Edits to a minibinder against a Burkholderiaceae ATPase

Target sequence: MTISPDLAEELRRMALIKADQRRQKAIWQELRELRANLRPIDRAWSDTRLALKRYEWDYTHVVPQLQEREAQLLDEMRPLCRQIDALEKEARRLDRKIRTAQQASERTPAGPAGSSARTPASP

Starting binder sequence: SRIERIIEQLLDIPADVLVDGSADDDDDDDEDAPSNIYLYHKFERMVRRVARRGGPSELPSRVERFIARYGLTVSPRAERRLRAAFAQ

The predicted pose of the binder on its target:
């Protein structure tokens, strides 16, 4: 027993699209988690910038301490932001790949063209 | 070098713009909006890429598009600082 080569190809193409869609969902879940981990760093950084602005007239050791704090926060955020950048890039690539695969399915007719497409005539 | 000085001046301006804009939205709890520190990261990447590849002449239009894309509020003071940095 053999299935139609056209049906086998369609099933394989649908399976590949489903796999790409599952990976895309996993990427969005990871992005949500990375962005949540970034949120406390963002709040601390914003507080540090506001403190620097408020105390810029103070020439004691407070300003160097705040500048050191900002540098530490930026160092902490960079690996997270790089991971977010990479995942967003992969998500865009997958989105294009899925759309291209769906467009290829739309260009393949569902079956051979028949001559029996008759609808009852209405007077 | 001169390009690196321009980059450093530009990076200080968006940090203030992003933080000041966040303080103006004290009722905003939109969890879907990008964090300010992530926007700072994207701005830094854009500035460094543009300065390296096309030179500083493209920076004014790219900065303007960045501001518009993320709906940032730019104070008159920040606007003057941006113009001075681009005029060099």
């Amino acid at each position: 027993m053999t299935i139609s080569p056209d049906l086998a190809e369609e099933l394989r193409r649908m399976a590949l699209i489903k796999a790409d869609q599952r990976r895309q969902k996993a990427i969005w879940q990871e992005l949500r988690e990375l962005r949540a981990n970034l949120r406390p760093i963002d709040r601390a950084w914003s507080d540090t910038r506001l403190a620097l602005k408020r105390y810029e007239w103070d020439y004691t050791h407070v300003v160097p301490q705040l500048q050191e704090r900002e540098a530490q926060l930026l160092d902490e955020m960079r690996p997270l932001c790089r991971q977010i950048d990479a995942l967003e890039k992969e998500a865009r690539r997958l989105d294009r790949k899925i759309r291209t695969a769906q467009q290829a399915s739309e260009r393949t007719p569902a079956g051979p063209a028949g001559s029996s497409a008759r609808t009852p005539a209405s007077p | 070098s001169r390009i690196e000085r321009i980059i450093e001046q530009l990076l200080d301006i968006p940090a203030d713009v992003l933080v000041d804009g966040s303080a103006d939205d004290d009722d905003d709890d939109d969890e879907d909006a990008p964090s300010n520190i992530y926007l700072y990261h994207k701005f830094e990447r854009m500035v460094r890429r543009v300065a390296r590849r096309g030179g500083p002449s493209e920076l004014p239009s790219r900065v303007e598009r960045f501001i518009a894309r993320y709906g940032l509020t730019v104070s008159p003071r920040a606007e003057r600082r941006l113009r001075a940095a681009f005029a060099q």

The site is a helical surface where a hydrophobic patch, including target Leu38, Trp45, Leu74, Met77 and Cys81, is bordered by charged residues. The 88-residue binder meets it mainly through its first helix, near target Arg49 and Lys53, and its third, which runs from target Asp42 to Glu88. All structures and changes in binding here are computed, not measured. Each round edits the best design so far, called the reference, and is compared with it.

Round 1 changes tyrosine 38 to phenylalanine and glutamate 44 to threonine, which is predicted to weaken binding greatly. No reliable pose emerges. Both sit in the binder's third helix, where Tyr38 hydrogen-bonds to target Asp85 and Glu88, and Glu44 pairs with target Arg78. Losing the hydroxyl, the charge or both may be responsible.

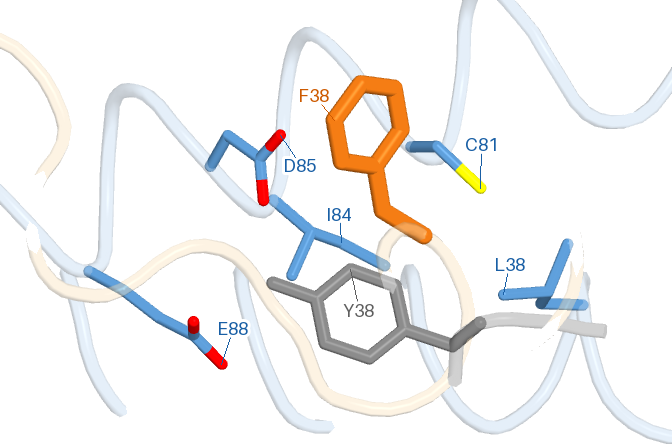
Tyrosine 38 to phenylalanine near target Cys81, Asp85 and Glu88, with the old side chain gray, the new one orange and target residues blue. These views use one predicted model apiece and draw its polar contacts as dashes; only those that persist from model to model count as bonds in the text.

Round 2 takes tyrosine 38 to proline and arginine 45 to glutamine, and is expected to hurt badly. The placement is again uncertain. Proline lacks the ring that lies against target Cys81 and Ile84, and glutamine cannot reproduce the salt bridge from binder Arg45 to target Asp85.

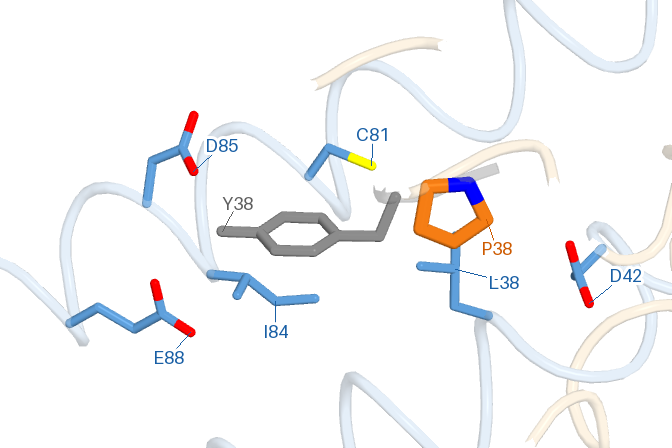
Tyrosine 38 to proline, overlaid on the earlier pose, near target Cys81, Ile84 and Asp85.

In round 3, glutamate 31 to aspartate, tyrosine 40 to aspartate and arginine 45 to lysine make the modelled interaction much weaker. There is no dependable pose. The edits at loop position 31 and at 45 conserve charge, so suspicion falls on replacing binder Tyr40, which rests on target Trp45 and Leu74, with a small acid.

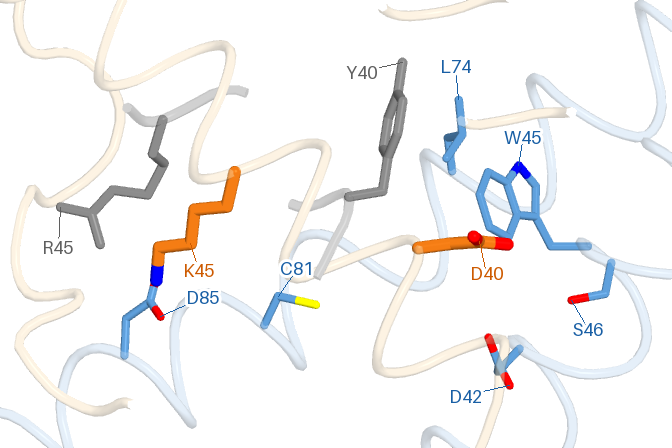
Arginine 45 to lysine and tyrosine 40 to aspartate, overlaid on the earlier pose, near target Trp45, Leu74 and Asp85.

Round 4, tyrosine 38 to isoleucine with arginine 45 to leucine, is expected to reduce affinity sharply. Binder Ile38 gives up the tyrosine's partners for target Leu38, and binder Leu45 only grazes target Asp85. Binder Ser35 and Asn36 also lose target Asp42, suggesting that the start of the third helix shifts.

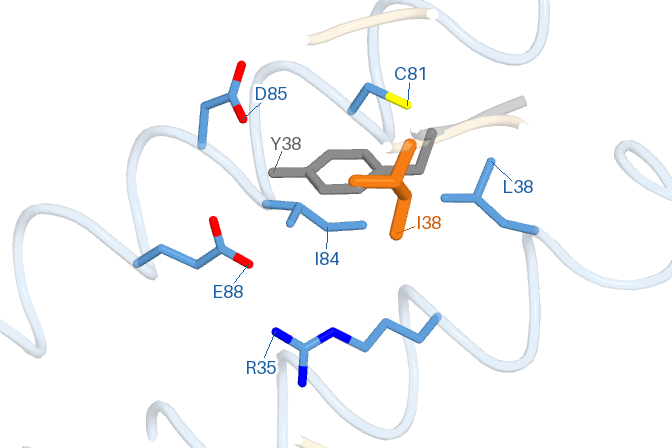
Tyrosine 38 to isoleucine near target Leu38, Cys81 and Asp85.

Round 5 combines aspartate 20 to proline, isoleucine 37 to proline and alanine 85 to valine, and predicted binding falls steeply. No trustworthy pose results. In the reference, binder Asp20 pairs with target Lys53, while binder Ala85 has no stable contact. Binder Ile37 nestles among target Leu38, Trp45, Leu74 and Met77, and its backbone hydrogen-bonds to target Asp42. Proline has no amide hydrogen to offer such a bond.

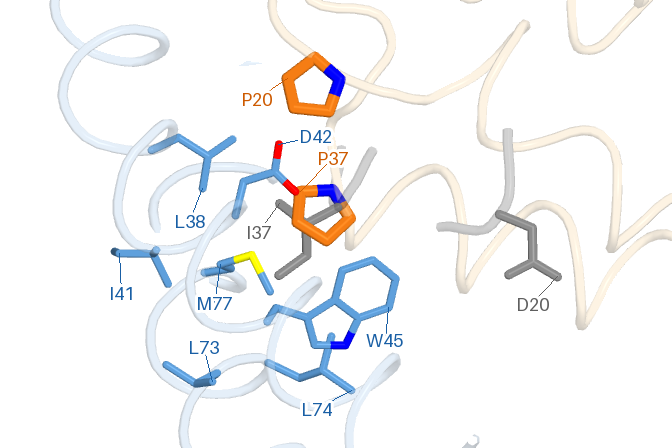
Isoleucine 37 to proline and aspartate 20 to proline, with target Leu38, Asp42, Trp45 and Met77.

Round 6 changes alanine 15 to isoleucine, tyrosine 40 to leucine and histidine 41 to leucine, and is expected to hurt severely. With the pose unresolved, the cause is open. Isoleucine adds bulk where binder Ala15 meets target Trp45 and Arg49. The leucines replace rings lying on the hydrophobic patch, and forfeit the hydrogen bond from binder His41 to target Asp85.

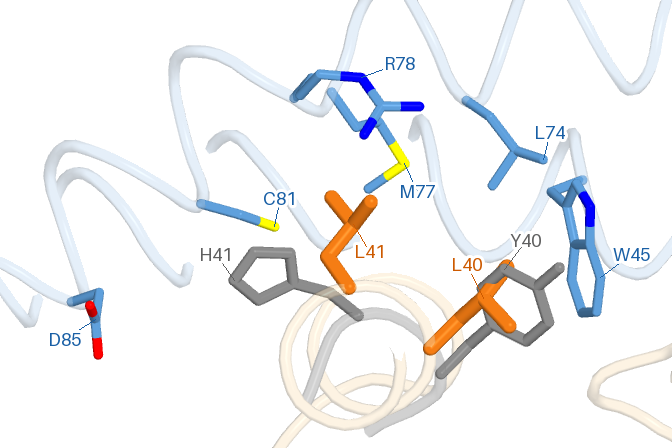
Histidine 41 to leucine and tyrosine 40 to leucine near target Trp45, Met77 and Asp85.

Round 7, histidine 41 to tyrosine with valine 50 to alanine, is predicted to strengthen binding. Binder Tyr41 stays against target Met77 and Cys81 and reaches Arg82, although both it and binder Tyr38 now lack hydrogen bonds to target Asp85. Binder position 50 makes no lasting contact, so the larger ring is the likelier, though unproven, cause. This design becomes the reference.

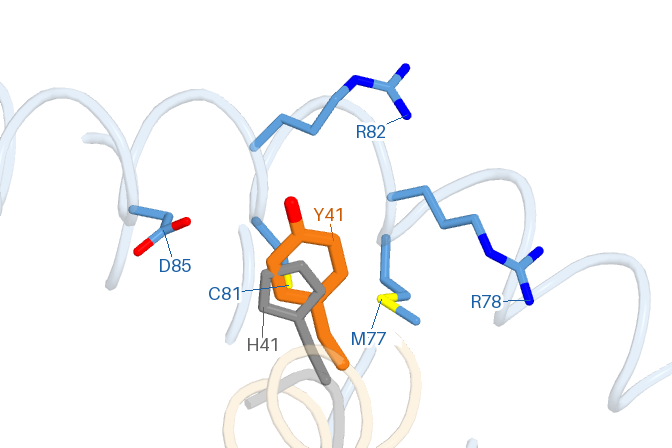
Histidine 41 to tyrosine near target Met77, Cys81 and Arg82.

Round 8 brings proline 14 to methionine, aspartate 26 to glycine and asparagine 36 to aspartate, and the modelled interaction gets much stronger. Binder positions 14 and 26 have no persistent target contact. Binder Asp36 keeps the backbone hydrogen bond to target Asp42 while placing a like charge beside it, and binder Asp12 gains a backbone hydrogen bond to target Arg49. These contacts hardly explain so large a gain; removing proline may help the first helix settle. All three edits enter the reference.

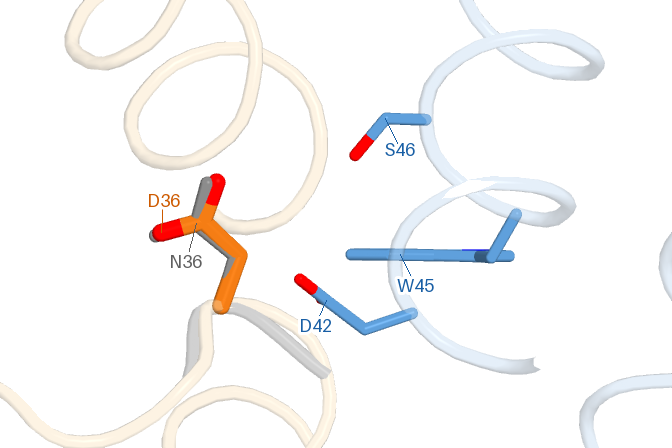
Asparagine 36 to aspartate near target Asp42, Trp45 and Ser46.

In round 9, aspartate 20 to leucine and isoleucine 37 to valine leave predicted binding about the same. The salt bridge to target Lys53 disappears, and binder Val37 no longer reaches target Leu74, but it retains the other packing and the backbone bond. Both losses appear tolerable, and the reference stands.

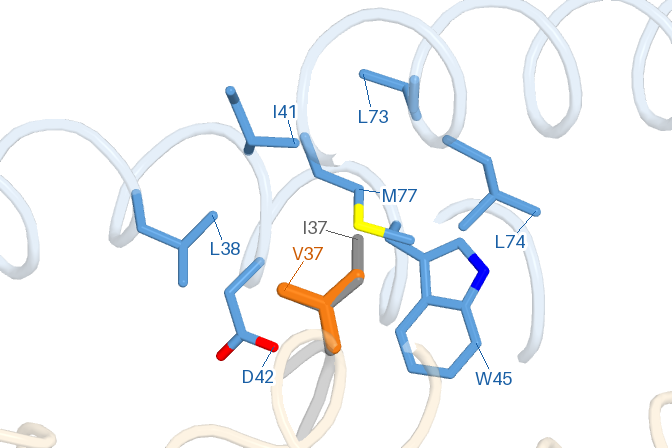
Isoleucine 37 to valine among target Leu38, Trp45, Leu74 and Met77.

Round 10 changes glycine 26 to aspartate, glutamate 31 to aspartate and tyrosine 41 to methionine, and is expected to reduce affinity. Binder Met41 keeps target Cys81 but trades Met77 and Arg82 for Leu74 and Arg78, and binder Glu44 loses its bridge to target Arg78. A flexible chain may fill this spot less well than a ring, though undoing the earlier edit at 26 could also contribute.

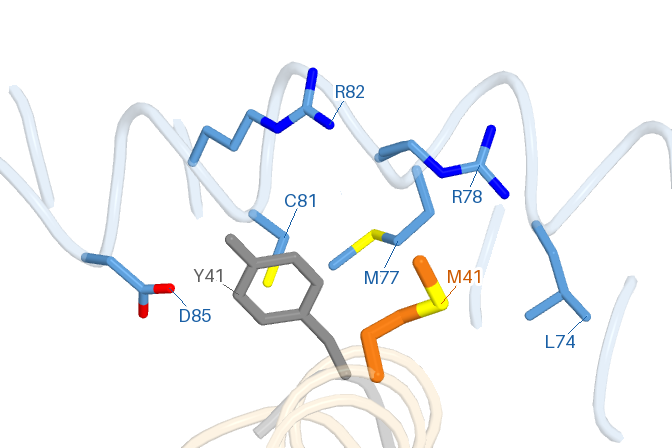
Tyrosine 41 to methionine near target Leu74, Arg78 and Cys81.

Round 11, tyrosine 38 to leucine with tyrosine 41 to arginine, is predicted to weaken binding considerably. Binder Leu38 still touches target Cys81 and Ile84 but cannot hydrogen-bond to Glu88. Binder Arg41 sits close to target Arg78 and Arg82, which probably repel it. A new bridge from binder Lys42 to target Glu88 evidently does not compensate.

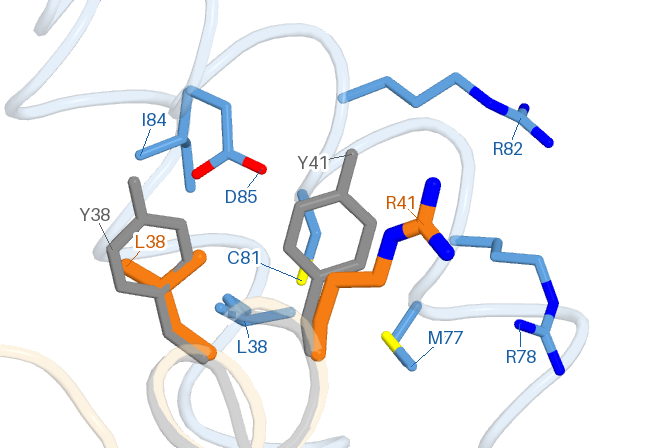
Tyrosine 41 to arginine and tyrosine 38 to leucine near target Arg78, Cys81, Arg82 and Ile84.

Round 12 takes glutamate 31 to proline and arginine 45 to threonine, with little change in expected affinity. Binder position 31 only brushes the target either way. Binder Thr45 gives up the bridge to target Asp85 but also escapes the like charge of target Lys89, and these effects may cancel. The reference is kept.

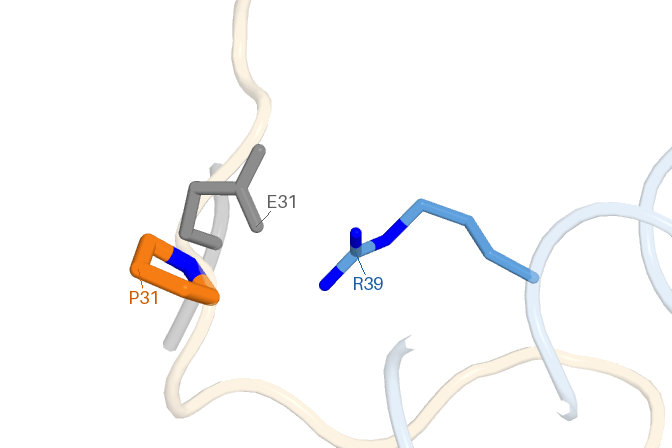
Glutamate 31 to proline near target Arg39.

In round 13, aspartate 36 to proline and isoleucine 37 to proline are expected to hurt. Both prolines lie against the target, including its Trp45, but neither retains the backbone hydrogen bond to target Asp42. That carboxylate probably caps the free amides at the start of the binder's third helix, a role proline prevents.

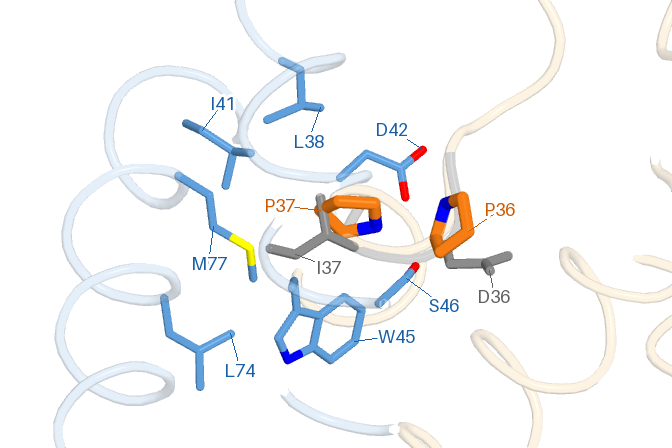
Isoleucine 37 to proline and aspartate 36 to proline near target Leu38, Asp42 and Trp45.

With alanine 15 to glutamate, lysine 42 to arginine and glutamate 44 to alanine in round 14, the modelled interaction gets weaker. Binder Glu15 pairs with target Arg49 but approaches target Glu70, and binder Asp12 loses its backbone bond. Binder Arg42 preserves the lysine's bridge to target Asp85 but nears target Arg92, while binder Ala44 abandons target Arg78. The added bridge seems outweighed by repulsion and lost contacts.

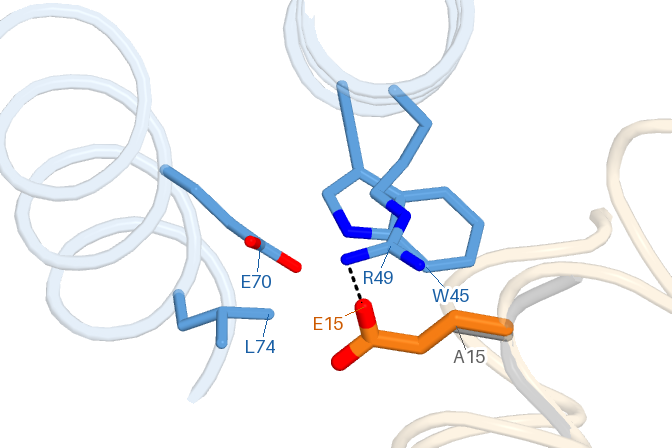
Alanine 15 to glutamate near target Trp45, Arg49 and Glu70.

Round 15 combines aspartate 20 to proline, serine 35 to threonine and tyrosine 41 to tryptophan, and is expected to make little difference. Binder Trp41 extends the tyrosine's contacts to target Arg78 and Asp85, binder Thr35 stays on target Asp42, and binder Asp16 takes over the bridge to target Lys53. The reference is unchanged. Proline at 20 is tolerated here, which points toward proline at 37 as the problem in round 5.

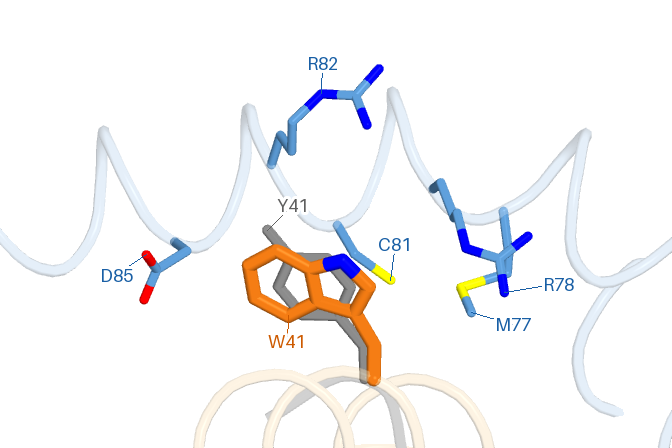
Tyrosine 41 to tryptophan near target Met77, Arg78, Cys81 and Arg82.

Round 16 changes alanine 15 to isoleucine, valine 19 to tryptophan and lysine 42 to arginine, and is expected to reduce affinity greatly. Binder Val19 lies among target Trp45, Ser46, Arg49 and Leu50, whereas tryptophan keeps only Leu50. Binder Ile15 retains the alanine's partners and binder Arg42 adds a bridge to target Glu88, but binder Asp12 loses target Arg49 and binder Asp36 its bond to target Asp42. The extra bulk probably pushes the first helix away.

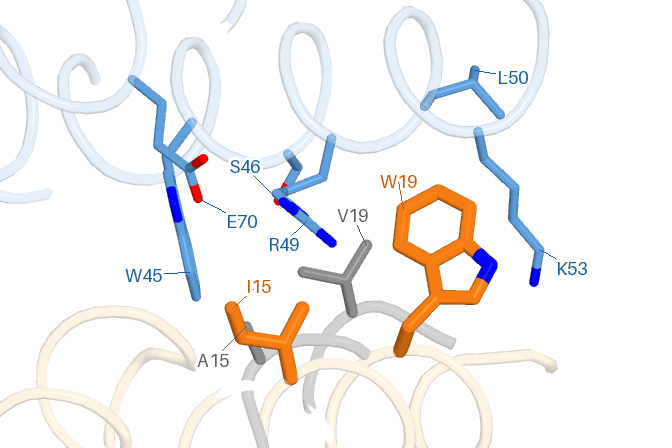
Valine 19 to tryptophan and alanine 15 to isoleucine near target Trp45, Arg49 and Leu50.

In round 17, isoleucine 37 to proline, tyrosine 41 to tryptophan and proline 56 to glutamate are predicted to weaken binding substantially. Binder Pro37 loses target Trp45, Leu74 and Met77, and both backbone bonds to target Asp42 vanish. Binder Trp41 touches only target Arg78 and Cys81. Since tryptophan is tolerated in round 15 and binder position 56 has no regular target contact, Pro37 is the main suspect.

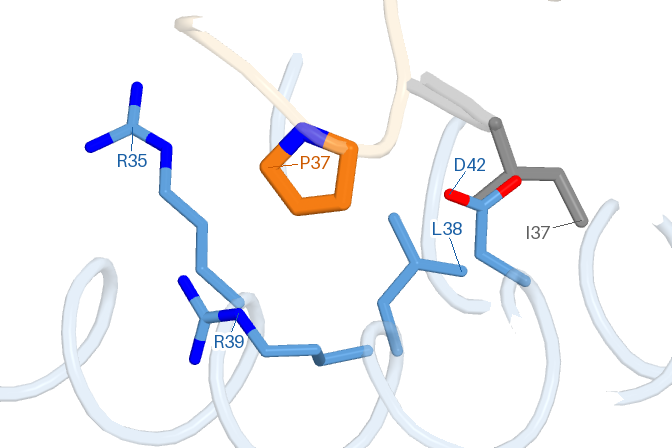
Isoleucine 37 to proline, with the old binder overlaid on the new pose, near target Leu38, Arg39 and Asp42.

Round 18, tyrosine 41 to tryptophan with phenylalanine 86 to leucine, leaves the modelled interaction essentially as it is. Binder position 86, in the fifth helix, does not engage the target. Binder Trp41 again spreads from target Met77 to Asp85 without evident benefit, and the reference remains.

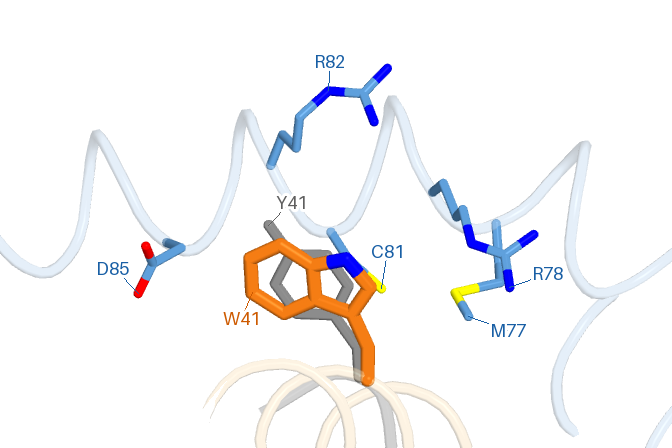
Tyrosine 41 to tryptophan near target Met77, Cys81 and Asp85.

Round 19 pairs tyrosine 41 to tryptophan with arginine 77 to glutamate, and expected affinity is about level. The charge reversal in the binder's fifth helix makes no stable target contact, and binder Trp41 repeats its broader footprint. Tyrosine apparently already supplies the useful ring surface, and neither edit is kept.

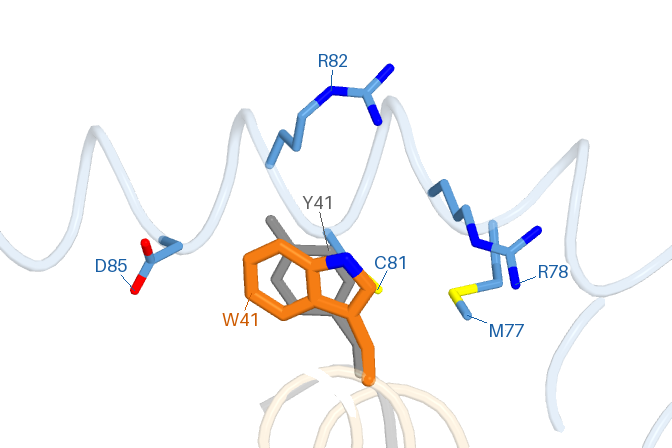
Tyrosine 41 to tryptophan near target Arg78, Cys81 and Arg82.

The best design is that of round 8, with a confidently modelled interface and much stronger predicted binding than the start. It carries proline 14 to methionine, aspartate 26 to glycine, asparagine 36 to aspartate, histidine 41 to tyrosine and valine 50 to alanine.

Final binder sequence: SRIERIIEQLLDIMADVLVDGSADDGDDDDEDAPSDIYLYYKFERMVRRAARRGGPSELPSRVERFIARYGLTVSPRAERRLRAAFAQ

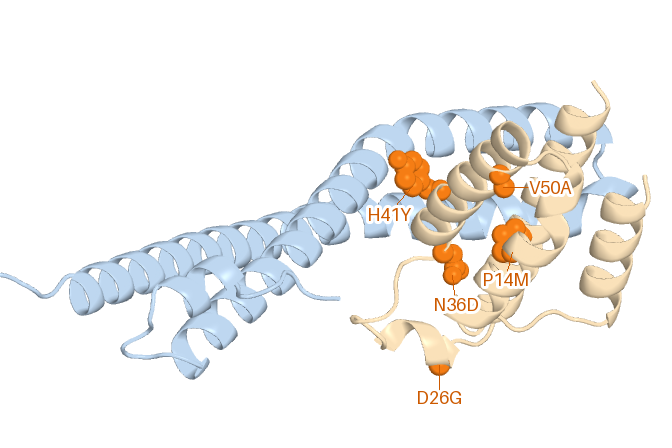
The final complex, with the target pale blue, the binder pale orange and side chains that differ from the start as orange spheres.

Because edits always come in groups, preferences at single positions are inferences. The predictions favor a binder whose third helix covers the hydrophobic patch with isoleucine or valine at 37, tyrosines at 38 and 40, and tyrosine or tryptophan at 41. Tyr38 suits a spot offering both nonpolar surface and the carboxylate of target Glu88. The backbone at binder 36 and 37 should stay free to hydrogen-bond to target Asp42. On the first helix, small side chains at 15 and 19 are favored against target Trp45 and Arg49.

Around this core, the favored designs keep binder Asp12 and Asp16 by target Arg49, binder Lys42 by target Asp85, and binder Glu44 by target Arg78, while the bridges from binder 20 and 45 look dispensable. The predictions argue against proline at binder 37, bulk at 15 and 19, loss of the tyrosines at 38 and 40, and a nonaromatic residue at 41, especially a positive one beside the target's arginines.